Target, an acetyltransferase domain protein from Kurthia: MIIVHTENEELIVELMHEAFKEYMNPPSSAIMETERDVKKALARGQKAIVGLNNEGPVAMARYEIKEGTLTFSRVSVLPTQRGKGYAKKLVAHLENIAKQQSVQWIACDVRANESRNVHLYESYGMHIESTFETTNLLGHQMPVVHMKKKVQAQVESYAVQS

Starting design, an 80-residue minibinder: MKKLNLELVYANDKFIVYKIGDIPAEFPKDSEKEVKQVAKELKSDIKSIKVSKAINKDGEEKSLLTVETKDGEKVEVFLA

Here is the predicted structure of the unmutated complex.
């Protein structure tokens, strides 16, 4: 899988909506996020990466860096492309970005009932720091875990993707 | 004079993904001419590639290609 940065709000929304439309208990606020919302987020400094295979774009994640933390969100893999390790490859790429920029922490928020994703991030060395509930745009409450990992600084001497 | 490879990875009606050297990046569909010209003009291996939104001298929002080389050169080119 090849991973690149994108500022294409149409692509971001397409991948995000396809990945999150199956979340029905409760529905994800991701399905309500528009191209305009994404464009505003990018203008405020949020970044997005997209993963491509031989069939084209198949995965996406968004992130931002503030105060020594890379926070990632909306990890998206097309339903037909799951089970190929793409989510893991996206997170590995984000950790490399954090190392290259000397960022101290990588963090995310995950639905507590998505035990597969929680276990994935735990296998990455992330730990649950706190649990809270949030209300999505449709008024549904969902329990969420905040996960973090300390990132070790790295001396970089090779070409990097940005 | 070193020439960097330009490899097409993916294209559709909205955007193109190229590798320049070994570094992949996404570009606007109509930017092939500018990307090829930058690849031709670079003197050393690429450290990083960035495509971002920026305002040009005419007040228009355009894609800005920023390339940094391992020798510390920085090239900025507005794309179509």
């Amino acid at each position: 899988m090849i991973i690149v940065h994108t500022e294409n709000e149409e692509l971001i929304v397409e991948l995000m909506h396809e990945a999150f439309k199956e979340y029905m208990n409760p529905p994800s606020s991701a399905i309500m996020e528009t191209e305009r919302d994404v464009k505003k987020a990018l203008a405020r400094g949020q970044k997005a990466i997209v993963g491509l295979n031989n069939e084209g774009p198949v995965a996406m994640a968004r992130y931002e860096i503030k105060e020594g933390t890379l926070t990632f969100s909306r990890v998206s893999v097309l339903p037909t492309q799951r089970g190929k390790g793409y989510a893991k490859k996206l997170v590995a790429h984000l950790e490399n970005i954090a190392k290259q920029q000397s960022v101290q922490w990588i963090a995310c928020d995950v639905r507590a009932n998505e035990s597969r994703n929680v276990h994935l991030y735990e296998s990455y060395g992330m730990h649950i720091e706190s649990t809270f509930e949030t209300t999505n745009l449709l008024g549904h409450q969902m329990p969420v875990v905040h996960m973090k990992k300390k990132v070790q600084a790295q001396v970089e001497s090779y070409a990097v993707q940005s | 004079m070193k020439k960097l490879n330009l490899e097409l990875v993916y294209a559709n009606d909205k955007f193109i993904v190229y590798k320049i050297g070994d570094i992949p990046a996404e570009f606007p569909k109509d930017s092939e001419k500018e990307v090829k010209q930058v690849a031709k003009e670079l003197k050393s291996d690429i450290k990083s590639i960035k495509v971002s939104k920026a305002i040009n001298k005419d007040g228009e929002e355009k894609s800005l290609l920023t390339v940094e080389t391992k020798d510390g050169e920085k090239v900025e080119v507005f794309l179509a």

The site combines a largely nonpolar surface of the target (strand residues Ile2, Val4 and Leu52, helical Leu11 and loop residue Pro57) with a polar, acidic stretch from Thr6 to Glu10. The binder meets it mainly through its β-strands. All structures and outcomes described here are computed from models of the interface, not measured.

## Mutant 1: Lys19→Gln, Ala80→Gln

Swapping Lys19→Gln and Ala80→Gln in the binder leaves predicted affinity about the same. Lys19 rests against target Ile2, which the shorter glutamine only grazes, and binder Ile23 loses contact with target Ala159. Neither contact seems essential. Terminal position 80 makes no lasting contact, and the starting design is kept.

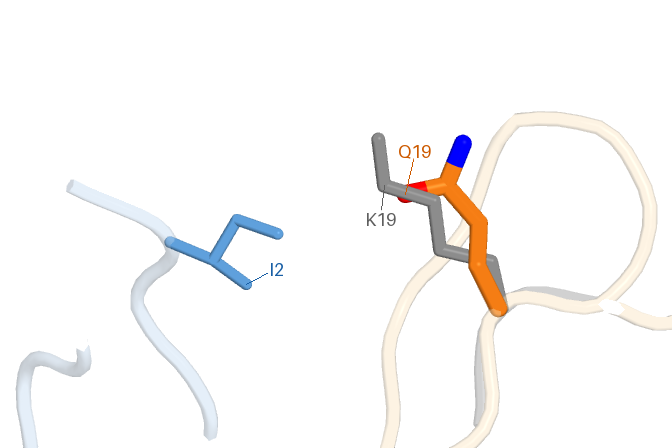
Lys19→Gln beside target Ile2, with the old side chain gray, the new one orange and target residues blue. These views use one predicted model apiece and draw its polar contacts as dashes; the text counts only contacts that most of the models share.

## Mutant 2: Phe15→Leu, Ala25→Glu

Phe15→Leu with Ala25→Glu gives a large predicted loss, and the binder can no longer be placed reliably. Phe15, in the second strand, had leaned on target Leu11, while Ala25 skimmed target Val4. Losing the ring or adding charge near a nonpolar surface could each be responsible.

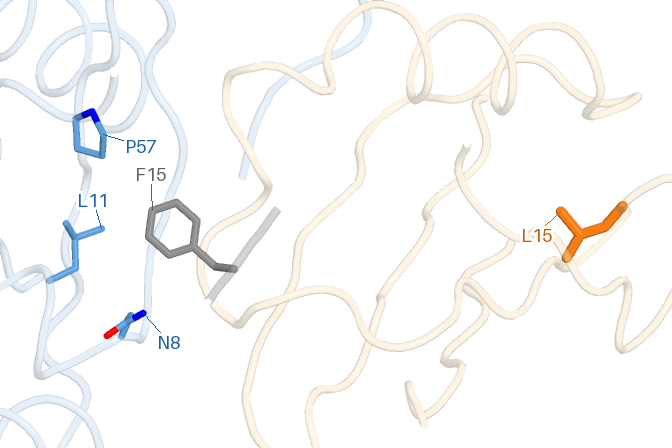
Phe15→Leu, overlaid on the earlier pose, with target Asn8, Leu11 and Pro57.

## Mutant 3: Ala25→Leu, Ala80→Gln

Ala25→Leu and Ala80→Gln are expected to help, and this becomes the best design so far. Leu25, like alanine, only brushes target Val4, and Gln80 has no steady partner. Binder Glu26 shifts its packing from target Thr6 to Val4, while binder Val17 and Lys19 ease away from target Leu52 and Ile2, respectively. The third strand may sit better, but the contacts do not clearly explain the gain.

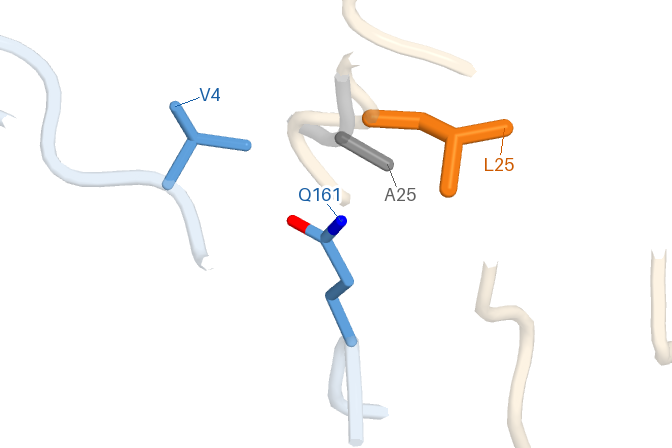
Ala25→Leu with target Val4 and Gln161.

## Mutant 4: Glu26→Ala, Lys47→His

With Glu26→Ala and Lys47→His, predicted affinity falls sharply and no dependable binding mode emerges. Glu26 had lain against target Val4 and hydrogen-bonded to target Thr6, whereas Lys47 had no regular contact. Cutting position 26 back to a methyl group is the likelier cause.

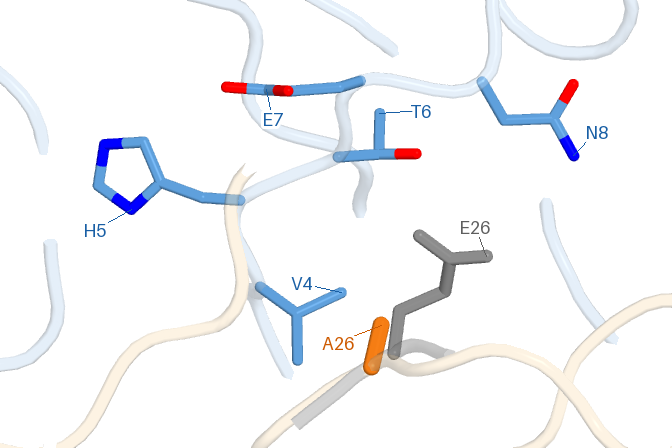
Glu26→Ala facing target residues Val4 to Asn8.

## Mutant 5: Lys19→Phe, Pro24→Asn

Lys19→Phe plus Pro24→Asn is expected to hurt badly, leaving the binder's position uncertain. Pro24 had fitted against target Ile2 and Val4, a surface that probably suits polar asparagine poorly. A bulky ring at position 19, at the edge of target Ile2, could also interfere.

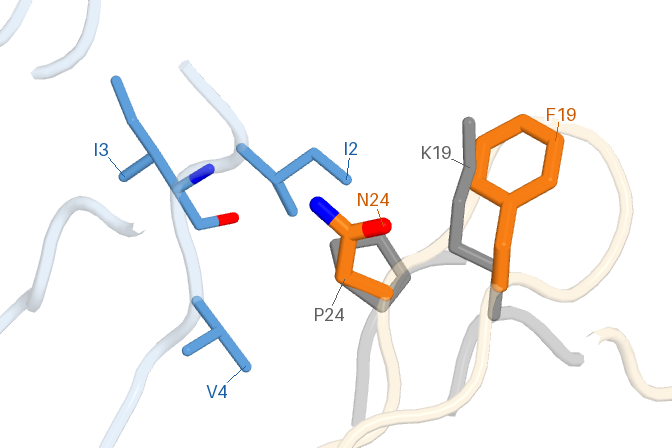
Pro24→Asn and Lys19→Phe, overlaid on the earlier pose, with target Ile2, Ile3 and Val4.

## Mutant 6: Asp30→Glu, Ala39→Gly

A predicted loss follows Asp30→Glu and Ala39→Gly. Neither position engages the target before or after, so contacts offer no explanation. Position 30 is in a loop, but 39 lies in the binder's helix, which flexible glycine may destabilize.

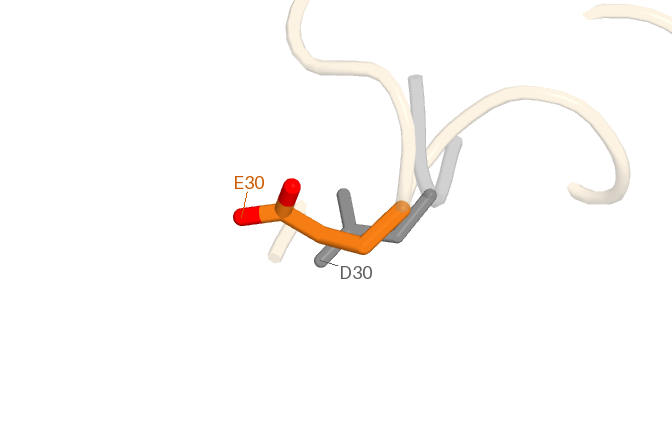
Asp30→Glu, with no target residue close enough to draw.

## Mutant 7: Tyr10→Ser, Ile46→Phe

Tyr10→Ser and Ile46→Phe greatly decrease predicted affinity, and the modelled complex becomes unreliable. Tyr10, in the first strand, had covered target Leu52, Gly56 and Pro57, a patch too broad for serine. Loop residue Ile46 was not part of the interface, so the missing ring is the main suspect.

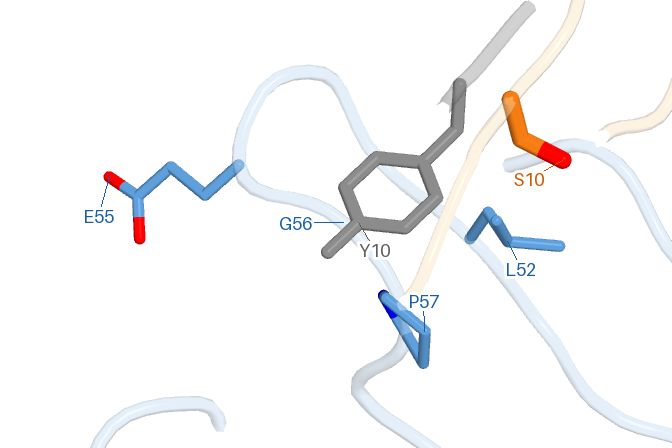
Tyr10→Ser, overlaid on the earlier pose, with target Leu52, Glu55, Gly56 and Pro57.

## Mutant 8: Lys14→Arg, Lys50→Ala

Lys14→Arg with Lys50→Ala is predicted to be neutral, and neither swap is kept. Arginine preserves both the packing and the salt bridge between this binder loop and target Glu10, suggesting that either long, positive side chain serves. Position 50 has no stable contact in either form.

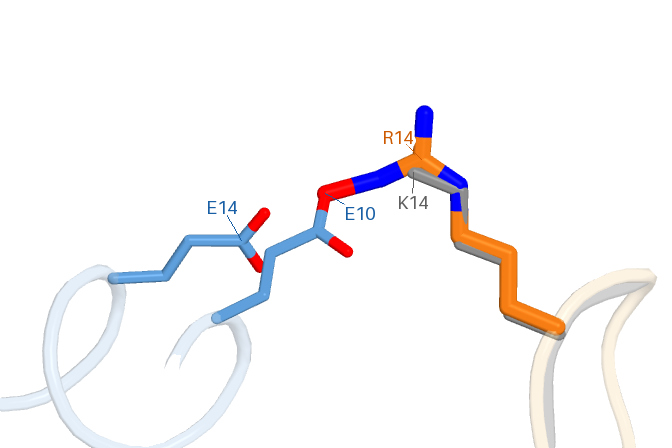
Lys14→Arg with target Glu10 and Glu14.

## Mutant 9: Glu26→His, Lys53→Ser

Glu26→His and Lys53→Ser bring a steep predicted loss, with no trustworthy placement of the binder. Lys53, in the fourth strand, had formed hydrogen bonds with target Glu7 and a salt bridge with target Glu9. Serine lacks its reach and charge, and histidine may fit poorly against target Val4 and Thr6. The two effects cannot be separated.

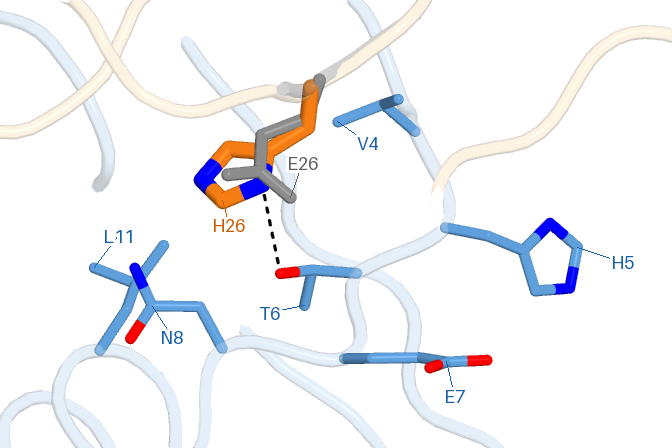
Glu26→His with target Val4 to Asn8 and Leu11.

## Mutant 10: Phe15→His, Leu25→Phe

The pair Phe15→His and Leu25→Phe is expected to hurt severely, and the binding mode is unresolved. Phe15 had nestled against target Leu11 and Pro57. Histidine retains a ring but is more polar, probably a poor match for them. Phenylalanine at position 25, near target Val4, might also crowd the interface.

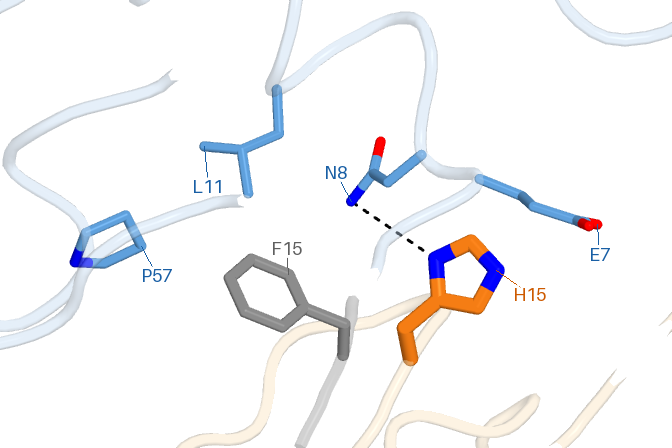
Phe15→His with target Glu7, Asn8, Leu11 and Pro57.

## Mutant 11: Lys14→Leu, Ile23→Leu

After Lys14→Leu and Ile23→Leu, predicted affinity decreases markedly. Leu14 cannot form the salt bridge to target Glu10 and hardly reaches it, while position 23 stays out of steady contact. Binder Lys19 regains packing with target Ile2, which does not compensate. Set beside mutant 8, this suggests that positive charge matters at position 14.

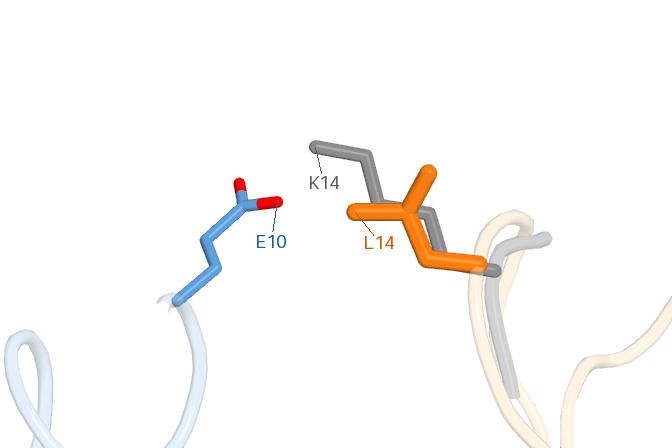
Lys14→Leu beside target Glu10.

## Mutant 12: Tyr10→Lys, Lys14→Arg

Combining Tyr10→Lys with Lys14→Arg produces a large predicted loss and an ill-defined complex. Arginine was tolerated in mutant 8, which points to position 10. A flexible, charged lysine is probably no substitute for a flat ring over target Leu52, Gly56 and Pro57.

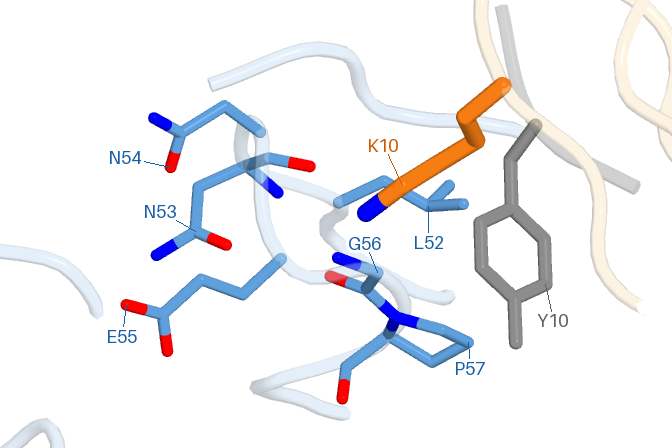
Tyr10→Lys, overlaid on the earlier pose, with target residues Leu52 to Pro57.

## Mutant 13: Glu26→Met, Ser63→Asn

Glu26→Met and Ser63→Asn increase predicted affinity, and both enter the best design so far. Methionine gives up the hydrogen bond to target Thr6 but lies across target Val4, Thr6 and Leu11, and binder Lys19 again meets target Ile2. Asn63, in the fifth strand, shows no persistent contact here. Broader nonpolar packing plausibly explains the gain, although neither swap is tested alone.

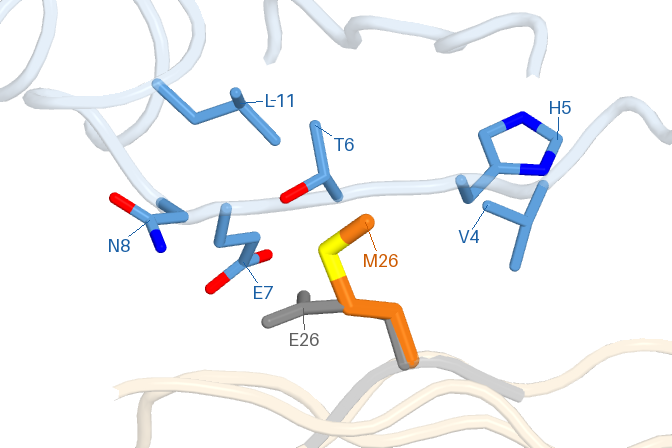
Glu26→Met with target Val4 to Asn8 and Leu11.

## Mutant 14: Asp30→Glu, Glu41→Leu

Asp30→Glu with Glu41→Leu yields a predicted gain and becomes the best design so far. Neither loop position 30 nor helix position 41 holds the target, but the binder shifts. Its Lys53, Glu60 and Lys62 form new salt bridges with target Glu7, Lys39 and Glu9, respectively. Lys53 gives up its bridge to target Glu9 and its backbone hydrogen bond to target Glu7, and binder Lys19 loosens from target Ile2. Better charge pairing may underlie the gain, though how the swaps cause the shift is unclear.

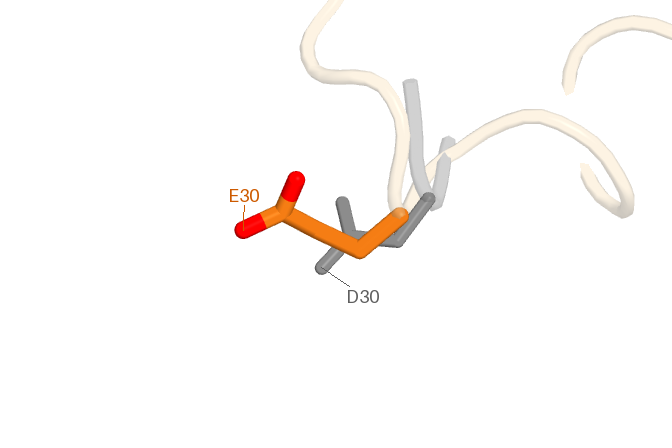
Asp30→Glu, with no target residue near enough to appear.

## Mutant 15: Leu25→Ile, Lys62→Arg

Leu25→Ile and Lys62→Arg make little predicted difference and are not retained. Position 25 remains at the fringe of target Val4. Arg62 keeps the salt bridge to target Glu9 and adds a hydrogen bond to the backbone of target Glu7, but it also approaches target Lys39, whose like charge may cancel the benefit.

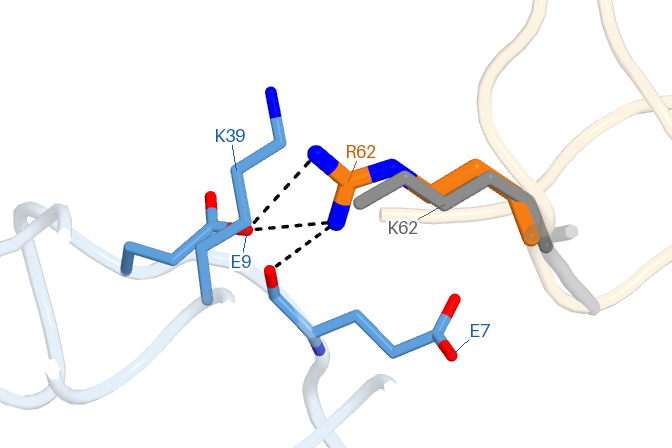
Lys62→Arg with target Glu7, Glu9 and Lys39.

## Mutant 16: Lys14→Arg, Lys53→Ile

Together, Lys14→Arg and Lys53→Ile are expected to hurt greatly. Arg14 still pairs with target Glu10, though with less packing, while Ile53 loses the salt bridge to target Glu7. The bridges from binder Glu60 and Lys62 also disappear, as does a backbone hydrogen bond from binder Asn63 to target Glu7. Lys53 therefore seems to support the surrounding polar network.

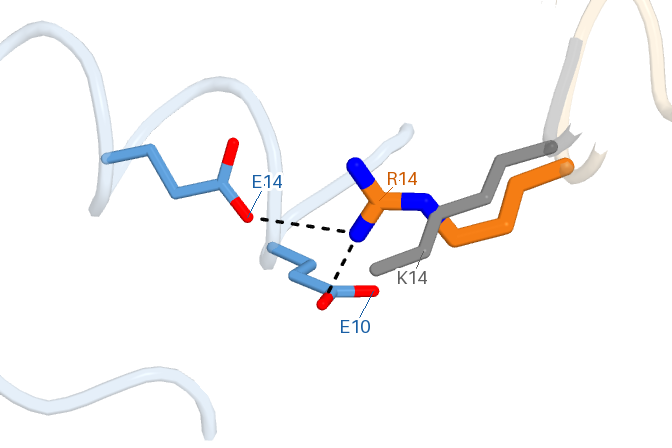
Lys14→Arg near target Glu10 and Glu14.

## Mutant 17: Asn5→Asp, Lys19→Gln

With Asn5→Asp and Lys19→Gln, predicted affinity is essentially unchanged, so the best design so far stands. Binder loop position 5 has no steady partner, and either residue at 19 only skims target Ile2. As in mutant 1, glutamine appears tolerated there.

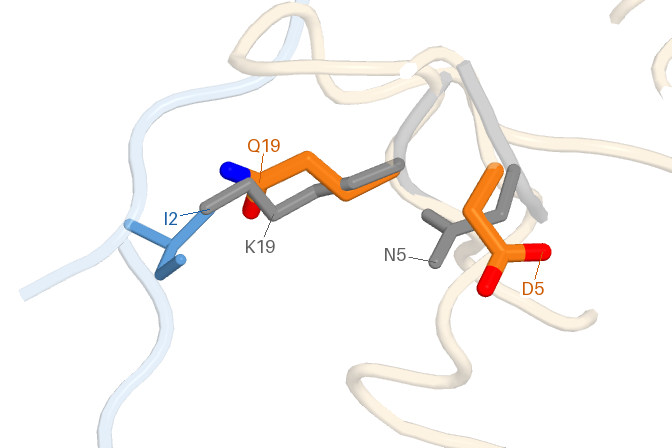
Lys19→Gln and Asn5→Asp, with target Ile2.

## Mutant 18: Pro24→Leu, Leu25→Ile

Pro24→Leu and Leu25→Ile cause a large predicted loss. Leu24 still contacts target Ile2 and Val4, and Ile25 stays marginal, but binder Lys62 loses its salt bridge to target Glu9. Local contacts do not explain so large a drop. Since Ile25 was tolerated in mutant 15, proline's compact shape or backbone constraint may help position the binder.

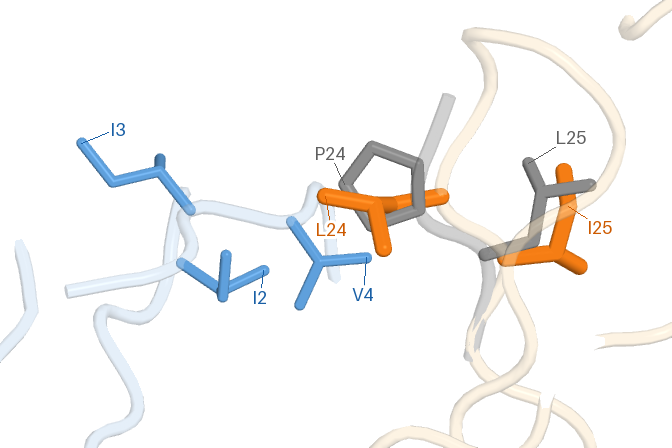
Pro24→Leu and Leu25→Ile with target Ile2, Ile3 and Val4.

## The final design and what the target favors

The overall best is mutant 14, a large predicted gain over the start. It carries Ala25→Leu, Glu26→Met, Asp30→Glu, Glu41→Leu, Ser63→Asn and Ala80→Gln, and its interface is modelled with confidence.

Final sequence: MKKLNLELVYANDKFIVYKIGDIPLMFPKESEKEVKQVAKLLKSDIKSIKVSKAINKDGEEKNLLTVETKDGEKVEVFLQ

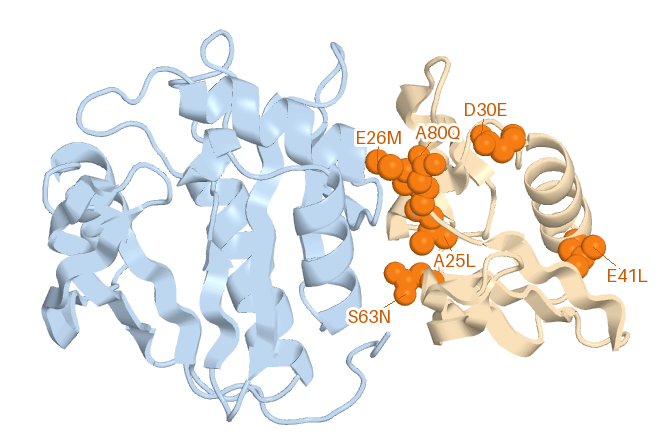
The final complex, with the target pale blue, the binder pale orange and side chains that differ from the start as orange spheres.

The predictions favor a nonpolar core bordered by complementary charges. In the core, they favor large aromatic rings at binder positions 10 and 15, with tyrosine over target Leu52, Gly56 and Pro57, and phenylalanine against target Leu11 and Pro57. Binder Val9 and Pro24 cover target Ile2, with the proline also meeting target Val4. Position 26 appears to suit a long, flexible, nonpolar side chain that spans target Val4, Thr6 and Leu11.

At the border, the models favor positive side chains at binder positions 14, 53 and 62, facing target Glu10, Glu7 and Glu9, and they pair binder Glu60 with target Lys39. Binder Asn63 and Gln80, though unengaged when introduced, end up making backbone hydrogen bonds to target Glu7, and Gln80 also bonds to target Asn8.

The predictions argue against smaller or more polar replacements for the two aromatics, replacing Pro24, alanine or histidine at 26, and removing the charge at 14 or 53. Because every mutant pairs two swaps, these preferences for individual positions remain inferences.